# Shaping a nanobody against a bacterial toxin

The target is a toxin from Pseudomonadota, possibly a single domain of a larger protein. Its binding site lies mostly on helices that mix nonpolar and charged side chains.

Target sequence: MSYKLTRKAEDDIIDIYLQGHTLFGENQAERYHRGMEEAFRFLSDEPRAARERTEINPPVRVHPYGSHIIIYMIDPADDILILRVRHSREDWHNSPL

Starting nanobody: QLQLVESGGGLVQPGGSLRLSCEASGFTVSTNIMGWYRQAPGKQRELVAFIRTSGGTGYADSVKGRFTISRDNAKNTVYLQMNSLRPEDTAIYYCAKFLARRVGPPLVLGFYWGKGTPVTVSS

Computed backbone of the complex, before any changes:
Amino acid sequence: MSYKLTRKAEDDIIDIYLQGHTLFGENQAERYHRGMEEAFRFLSDEPRAARERTEINPPVRVHPYGSHIIIYMIDPADDILILRVRHSREDWHNSPL
Amino acid sequence: QLQLVESGGGLVQPGGSLRLSCEASGFTVSTNIMGWYRQAPGKQRELVAFIRTSGGTGYADSVKGRFTISRDNAKNTVYLQMNSLRPEDTAIYYCAKFLARRVGPPLVLGFYWGKGTPVTVSS
Repeated sequence: MSYKLTRKAEDDIIDIYLQGHTLFGENQAERYHRGMEEAFRFLSDEPRAARERTEINPPVRVHPYGSHIIIYMIDPADDILILRVRHSREDWHNSPL
Repeated sequence: QLQLVESGGGLVQPGGSLRLSCEASGFTVSTNIMGWYRQAPGKQRELVAFIRTSGGTGYADSVKGRFTISRDNAKNTVYLQMNSLRPEDTAIYYCAKFLARRVGPPLVLGFYWGKGTPVTVSS
């Protein structure tokens, strides 16, 4: 039902929107942002849709969206915490957070 | 309470330069993504430049190479250095603090804006 964002995730989301706005214009940035929000809501309804990646330190769950990877965990209340939203071409395996 | 106060606008000839300032209070500029928008009469608001918490910057194509965004953390101030000004740069310039935080669905980007500072570029 709900999700929370870390401060770093909030900044990632803002940066993605602003970068998209400057490269592709407001309409495309808004569409991409809305689709990202839908992905967050999907994960809040299906927290275990992605497996926990224990090969990553610390262990996290990852879900692709567009050109990005949503990095999240499940908190003790069974809600999700969005940790980061990283570009899929970044070296996020070695520095996920 | 959050405030953004823009200054430094004015009338300038084509080819001239201006430096806009945005003094923030109620929050720390270095820990927030900050930027500048502009709006000319009868036109939609246009993103001009932004500066990330890391210090990395981004620019609209229309201003690349001519404008530079920067900040002075000790003064809690963001700047926009505008060089090689053209008549099409005429607009009201707004400092912005970007927000992604919200309570409840859906997630919506929010902005906090100053009152703006007018810039007129004409001969």

All structures, and all gains or losses in binding, are computed rather than measured. Numbering runs sequentially along each chain and follows no antibody scheme.

At the start, the binder's CDR1 loop meets target Arg7, Asp11 and Ile14, while CDR2 meets Asp15, Leu18 and Thr22. CDR3 covers a surface that includes target Ile13, Ile14, Tyr17, His33 and Glu37. Each trial modifies the running best, meaning the most favorable design so far.

## 1. Position 101

The first trial assesses arginine 101 to valine in CDR3; the binder is predicted to underperform the running best. Binder Arg101 has no steady target contact, yet with valine the complex cannot be modelled confidently. The contacts do not explain this loss, and arginine stays.

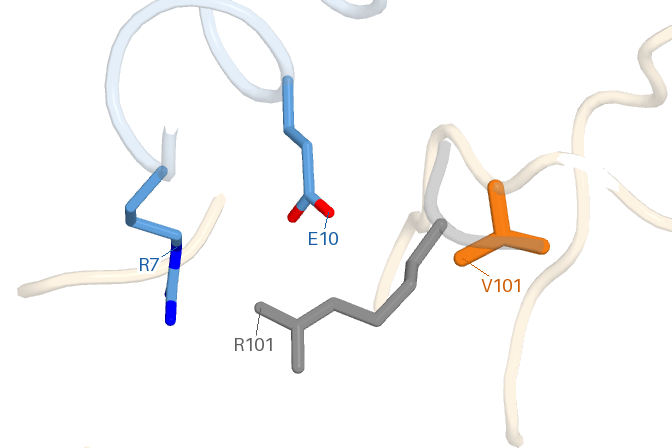
Arginine 101 to valine beside target Arg7 and Glu10, with the old side chain gray, the new one orange and target residues blue. In every panel, a dashed line is a polar contact in that particular model; the discussion ignores those that don't recur across predictions.

## 2. Position 109

Following the CDR3 edit of leucine 109 to threonine, predicted affinity decreases relative to the running best. Binder Leu109 rests against target Tyr17 and His33, whereas the variant has no reliable placement. Threonine is shorter and more polar, so it probably covers these rings poorly. Leucine stays.

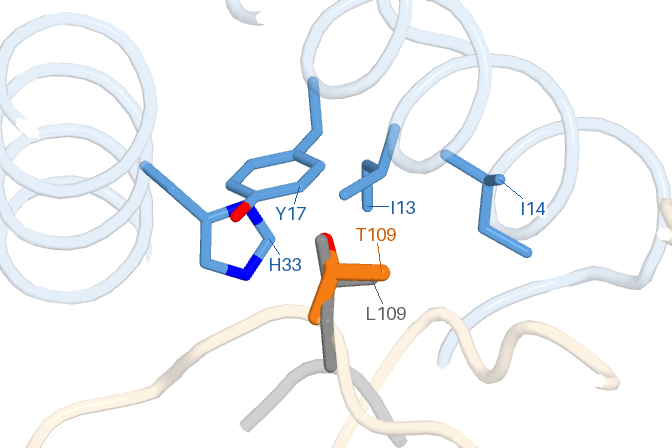
Leucine 109 to threonine, with target Ile13, Ile14, Tyr17 and His33.

## 3. Positions 50 and 107

As for phenylalanine 50 to leucine in CDR2 with leucine 107 to tyrosine in CDR3, the binder is expected to bind about as well as before. Position 50 keeps target Leu18 but loses Thr22. Binder Leu107 lies against target His33, Glu37 and Phe40; tyrosine instead meets Leu5, Glu10 and Ile13, keeping a backbone hydrogen bond to Glu37 and adding one to His33.

The binder shifts, gaining framework links to target His21 and Glu26 while CDR1 releases Arg7 and Asp11. These exchanges may cancel out. Neither edit is kept.

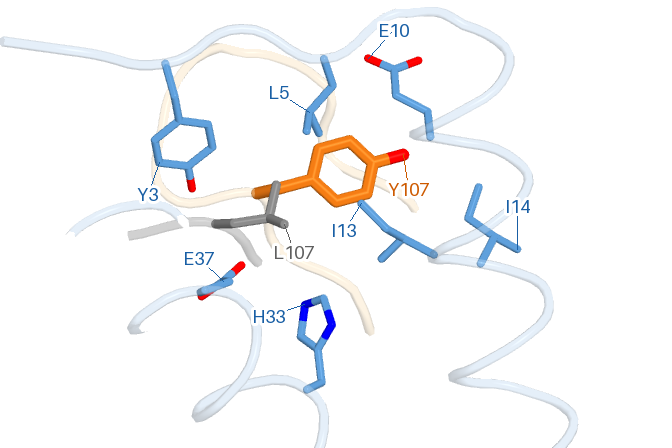
Leucine 107 to tyrosine, with target residues including Leu5, Glu10, Ile13, His33 and Glu37.

## 4. Position 59

Predicted binding after the CDR2 edit of tyrosine 59 to threonine is about the same. Binder Tyr59 only grazes target Thr22, and threonine makes no lasting contact. Binder Arg52 also loses its packing against target Asp15. The ring appears dispensable, but removing it brings no clear gain, so tyrosine stays.

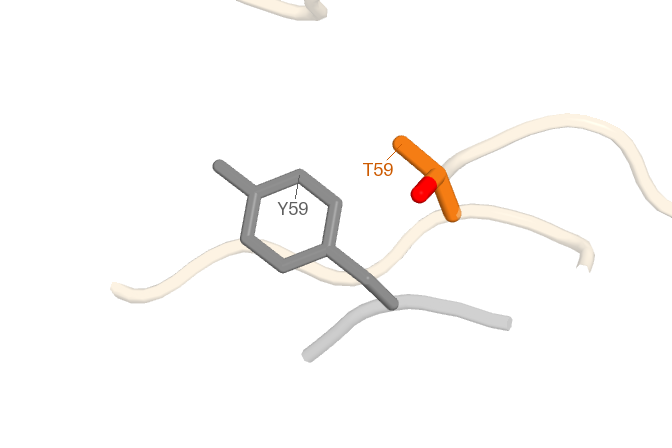
Tyrosine 59 to threonine, with no target residue near enough to draw.

## 5. Positions 98 and 109

Here the binder carries phenylalanine 98 to tyrosine and leucine 109 to isoleucine, both in CDR3, and roughly matches the running best in predicted binding. Either ring at 98 lies against target Ile14 and Leu18. Binder Ile109 retains target Tyr17 and His33 and adds Ile14, while binder Leu107 gains a backbone hydrogen bond to His33. Both edits largely preserve size and character, which may explain the tolerance. Neither is carried forward.

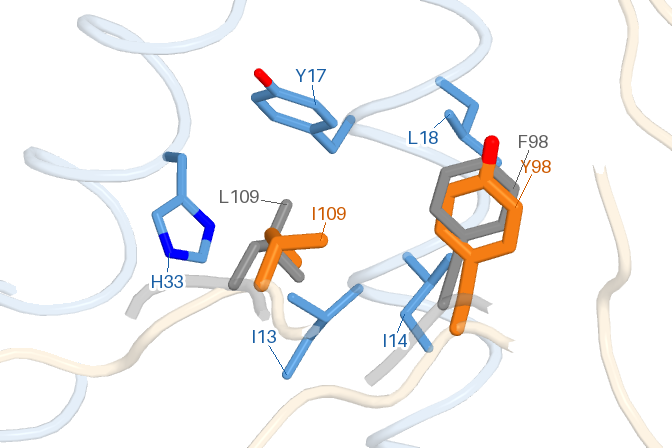
Leucine 109 to isoleucine and phenylalanine 98 to tyrosine, with target Ile13, Ile14, Tyr17, Leu18 and His33.

## 6. Positions 50 and 98

This trial assesses phenylalanine 50 to tryptophan with phenylalanine 98 to tryptophan; the modelled binder underperforms the running best. Both original rings touch target Leu18, and the variant finds no convincing fit. Enlarging both may crowd that patch, although neither edit can be blamed separately. Both are discarded.

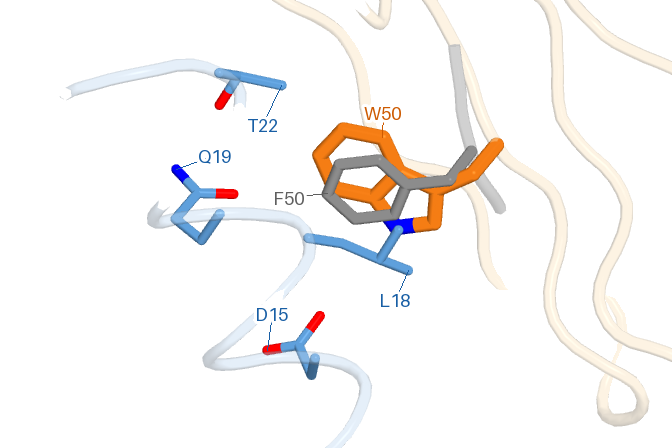
Phenylalanine 50 to tryptophan, with target Asp15, Leu18, Gln19 and Thr22.

## 7. Positions 50 and 100

With phenylalanine 50 to glutamate and the CDR3 edit alanine 100 to tyrosine, computed affinity falls below that of the running best. Binder Phe50 covers target Leu18 and Thr22, and binder Ala100 nestles against target Glu10, Ile13 and Ile14. The variant's contacts are uncertain. A charge beside leucine, a large ring replacing a methyl group, or both could be responsible. Neither edit is kept.

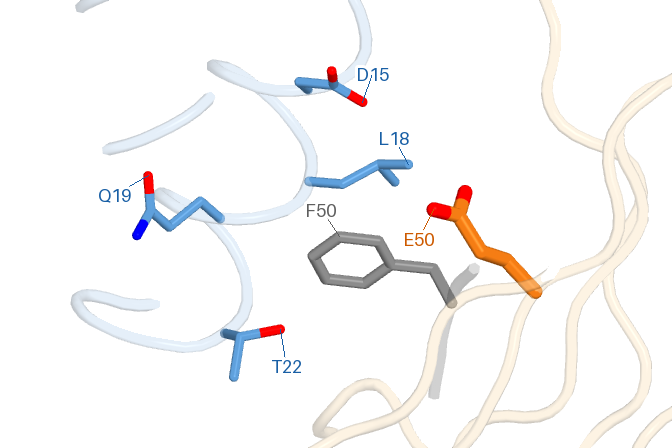
Phenylalanine 50 to glutamate, with target Asp15, Leu18, Gln19 and Thr22.

## 8. Position 32

As for asparagine 32 to aspartate in CDR1, the binder ends up with about the same predicted affinity. Its hydrogen bond to target Arg7 becomes a salt bridge. Pairing charges requires them to shed some water, a cost that may offset the added attraction. Asparagine stays.

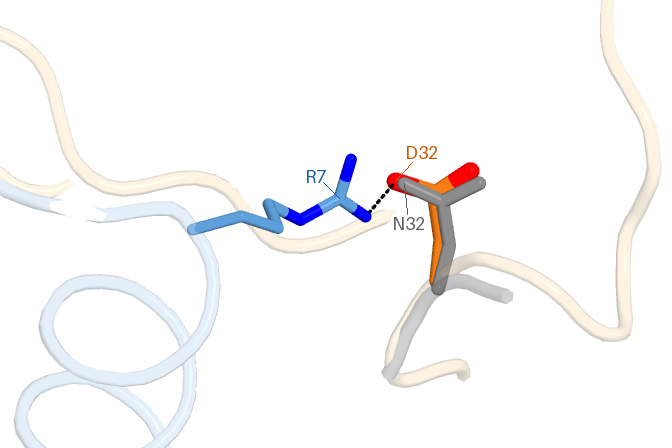
Asparagine 32 to aspartate, with target Arg7.

## 9. Positions 100 and 107

Binding after alanine 100 to leucine and leucine 107 to aspartate is predicted to be weaker. Binder Ala100 sits against target Glu10, Ile13 and Ile14, and binder Leu107 against target His33, Glu37 and Phe40. No dependable arrangement emerges for the variant. Leucine may crowd the first patch, and aspartate may repel Glu37, but the effects are not separated. Both edits are dropped.

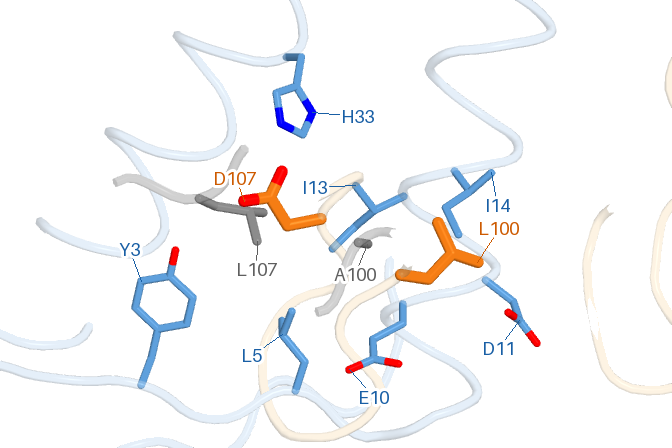
Leucine 107 to aspartate and alanine 100 to leucine, laid onto the earlier design's pose, with target residues including Glu10, Ile13, Ile14 and His33.

## 10. Position 107

Carrying leucine 107 to glutamate alone, the binder underperforms the running best in computed binding. Leucine's contacts with target His33, Glu37 and Phe40 give way to an unresolved interface. This isolates the cost of an acidic residue here, plausibly from lost nonpolar packing and repulsion by Glu37. Leucine stays.

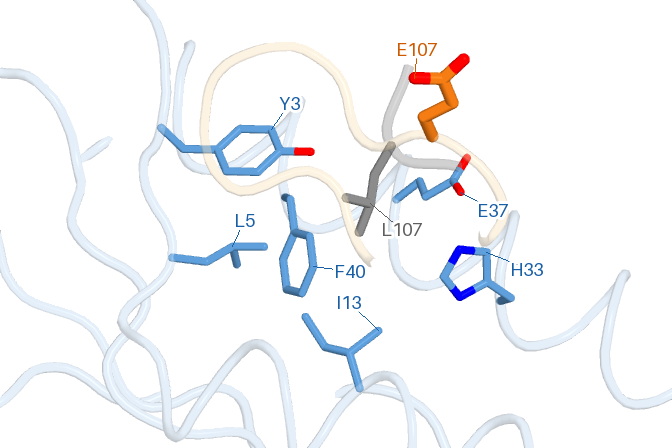
Leucine 107 to glutamate, with target residues including His33, Glu37 and Phe40.

## 11. Positions 100 and 111

This trial assesses alanine 100 to valine with phenylalanine 111 to tyrosine, both in CDR3; the binder is predicted to trail the running best. Binder Ala100 adjoins target Glu10, Ile13 and Ile14, while binder Phe111 has no steady target partner. The variant cannot be placed with confidence, and both edits are dropped. Each enlargement at 100 has accompanied a loss, suggesting limited room, though always alongside another edit.

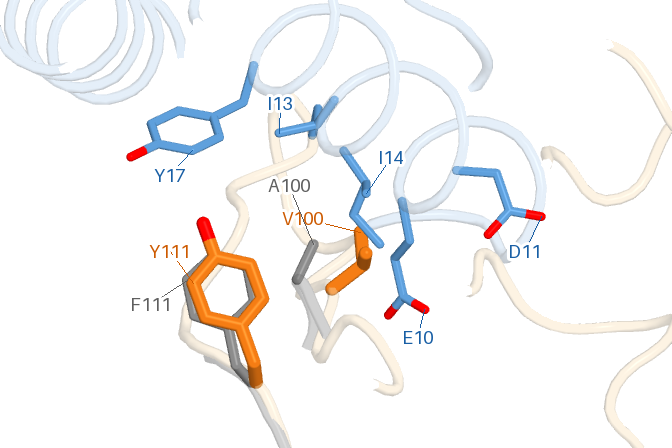
Alanine 100 to valine and phenylalanine 111 to tyrosine, laid onto the earlier design's pose, with target Glu10, Asp11, Ile13, Ile14 and Tyr17.

## 12. Positions 98 and 107

Following phenylalanine 98 to methionine and leucine 107 to tyrosine, predicted affinity is roughly maintained. Methionine only brushes target Ile14 and Leu18, where phenylalanine packed. Tyrosine gives up leucine's contacts and skims target Glu30 and Arg34.

The binder shifts, and its Asn32 releases target Arg7. In possible compensation, binder Arg102 forms a salt bridge with target Glu30, and both Arg102 and the Ala100 backbone hydrogen-bond to target His33. The running best is unchanged.

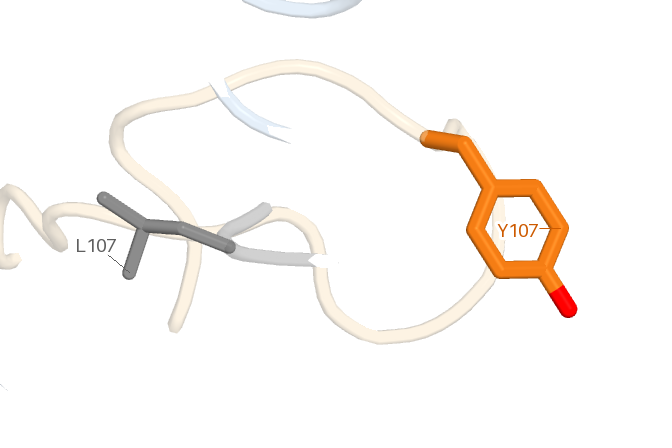
Leucine 107 to tyrosine, with the old binder laid onto the new pose and no target residue near enough to draw.

## 13. Position 109

As for leucine 109 to tyrosine, the binder is expected to end up binding worse. Leucine fits against target Tyr17 and His33, but tyrosine leaves the docking uncertain and is discarded. Together with the threonine loss and the tolerated isoleucine, this suggests that position 109 suits a medium-sized aliphatic side chain.

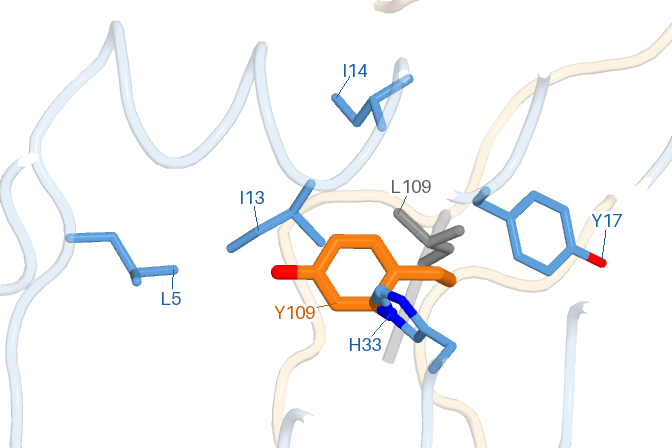
Leucine 109 to tyrosine, with target Leu5, Ile13, Ile14, Tyr17 and His33.

## 14. Positions 99 and 105

Predicted binding after leucine 99 to isoleucine and proline 105 to glycine, both in CDR3, is stronger. Before and after, position 99 only grazes target Ile14 and position 105 makes no steady contact. However, binder Arg102 now lies against target Tyr3 and hydrogen-bonds to its backbone. Altered branching at 99 or a freer backbone at 105 may let the loop settle differently, but neither edit earns separate credit. Both enter the running best.

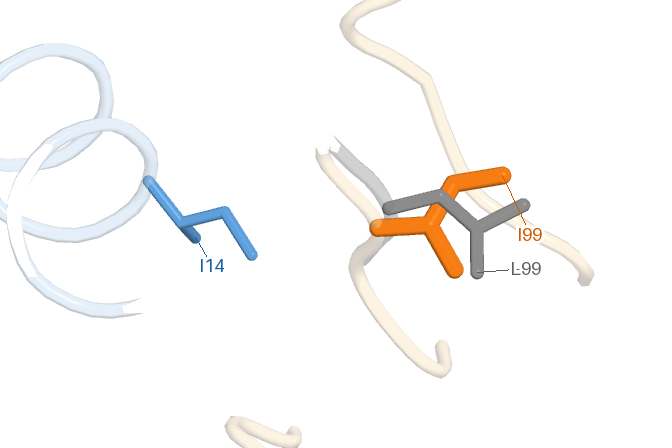
Leucine 99 to isoleucine, with target Ile14.

## 15. Position 106

Carrying proline 106 to valine in CDR3, the binder outperforms the new running best in modelled binding. Proline by now makes only glancing contact with target Glu37, whereas valine packs against it.

The binder also shifts. Its framework residues Tyr37 and Gln44 gain hydrogen bonds to target His21 and Asn27, respectively. Binder Ile33 moves from target Ile14 to Leu18, and CDR1 loses its hydrogen bonds to target Arg7. The benefit may reflect both local packing and this repositioning. Valine is carried forward.

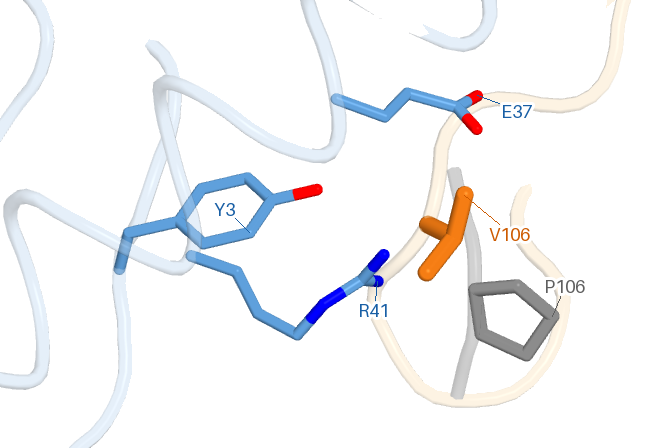
Proline 106 to valine, with target Tyr3, Glu37 and Arg41.

## 16. Position 98

This trial assesses phenylalanine 98 to leucine; the binder is predicted to outperform the running best. Phenylalanine now touches target Ile14, Tyr17 and Leu18, while leucine retains only Tyr17, so the contacts alone do not explain the gain. A more compact side chain may suit the shifted interface. Leucine is kept.

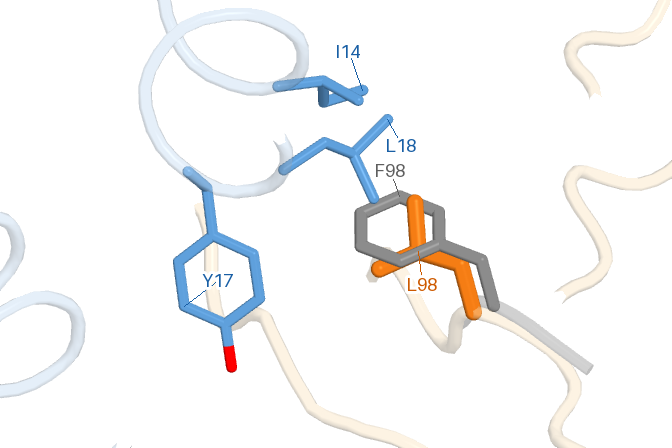
Phenylalanine 98 to leucine, with target Ile14, Tyr17 and Leu18.

## The resulting design

The overall best combines Leu98, Ile99, Gly105 and Val106, all in CDR3, and is predicted to bind far better than the starting nanobody, with a confidently modelled interface.

Final sequence: QLQLVESGGGLVQPGGSLRLSCEASGFTVSTNIMGWYRQAPGKQRELVAFIRTSGGTGYADSVKGRFTISRDNAKNTVYLQMNSLRPEDTAIYYCAKLIARRVGGVLVLGFYWGKGTPVTVSS

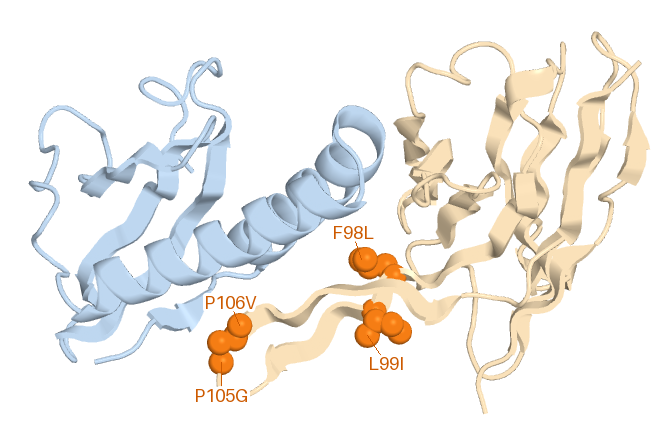
The whole final complex, with the target pale blue, the binder pale orange and side chains that differ from the start as orange spheres.

## What this target wants from a binder

The predictions favor a nonpolar center. Binder Ile33, Leu47 and Phe50 together cover target Leu18, His21 and Thr22, while binder Leu98, Leu109 and Phe111 gather around target Tyr17. Binder Val106 meets target Glu37, and binder Leu107 now rests on target Leu5, Glu10 and Ile13, with a backbone hydrogen bond to His33.

Polar partners complete the modelled interface. Binder Arg45, Arg52 and Arg102 form salt bridges with target Glu26, Asp15 and Glu10, respectively, and binder Tyr37 and Gln44 hydrogen-bond to target His21 and Asn27.

Within CDR3, the predictions favor leucine at 98, valine at 106, a medium aliphatic residue at 109, and Ile99 together with Gly105. They argue against acidic residues at 107, threonine or tyrosine at 109, and valine in place of Arg101. More tentatively, because the edits came in pairs, they discourage enlarging Ala100, placing glutamate at 50, or using tryptophan at both 50 and 98.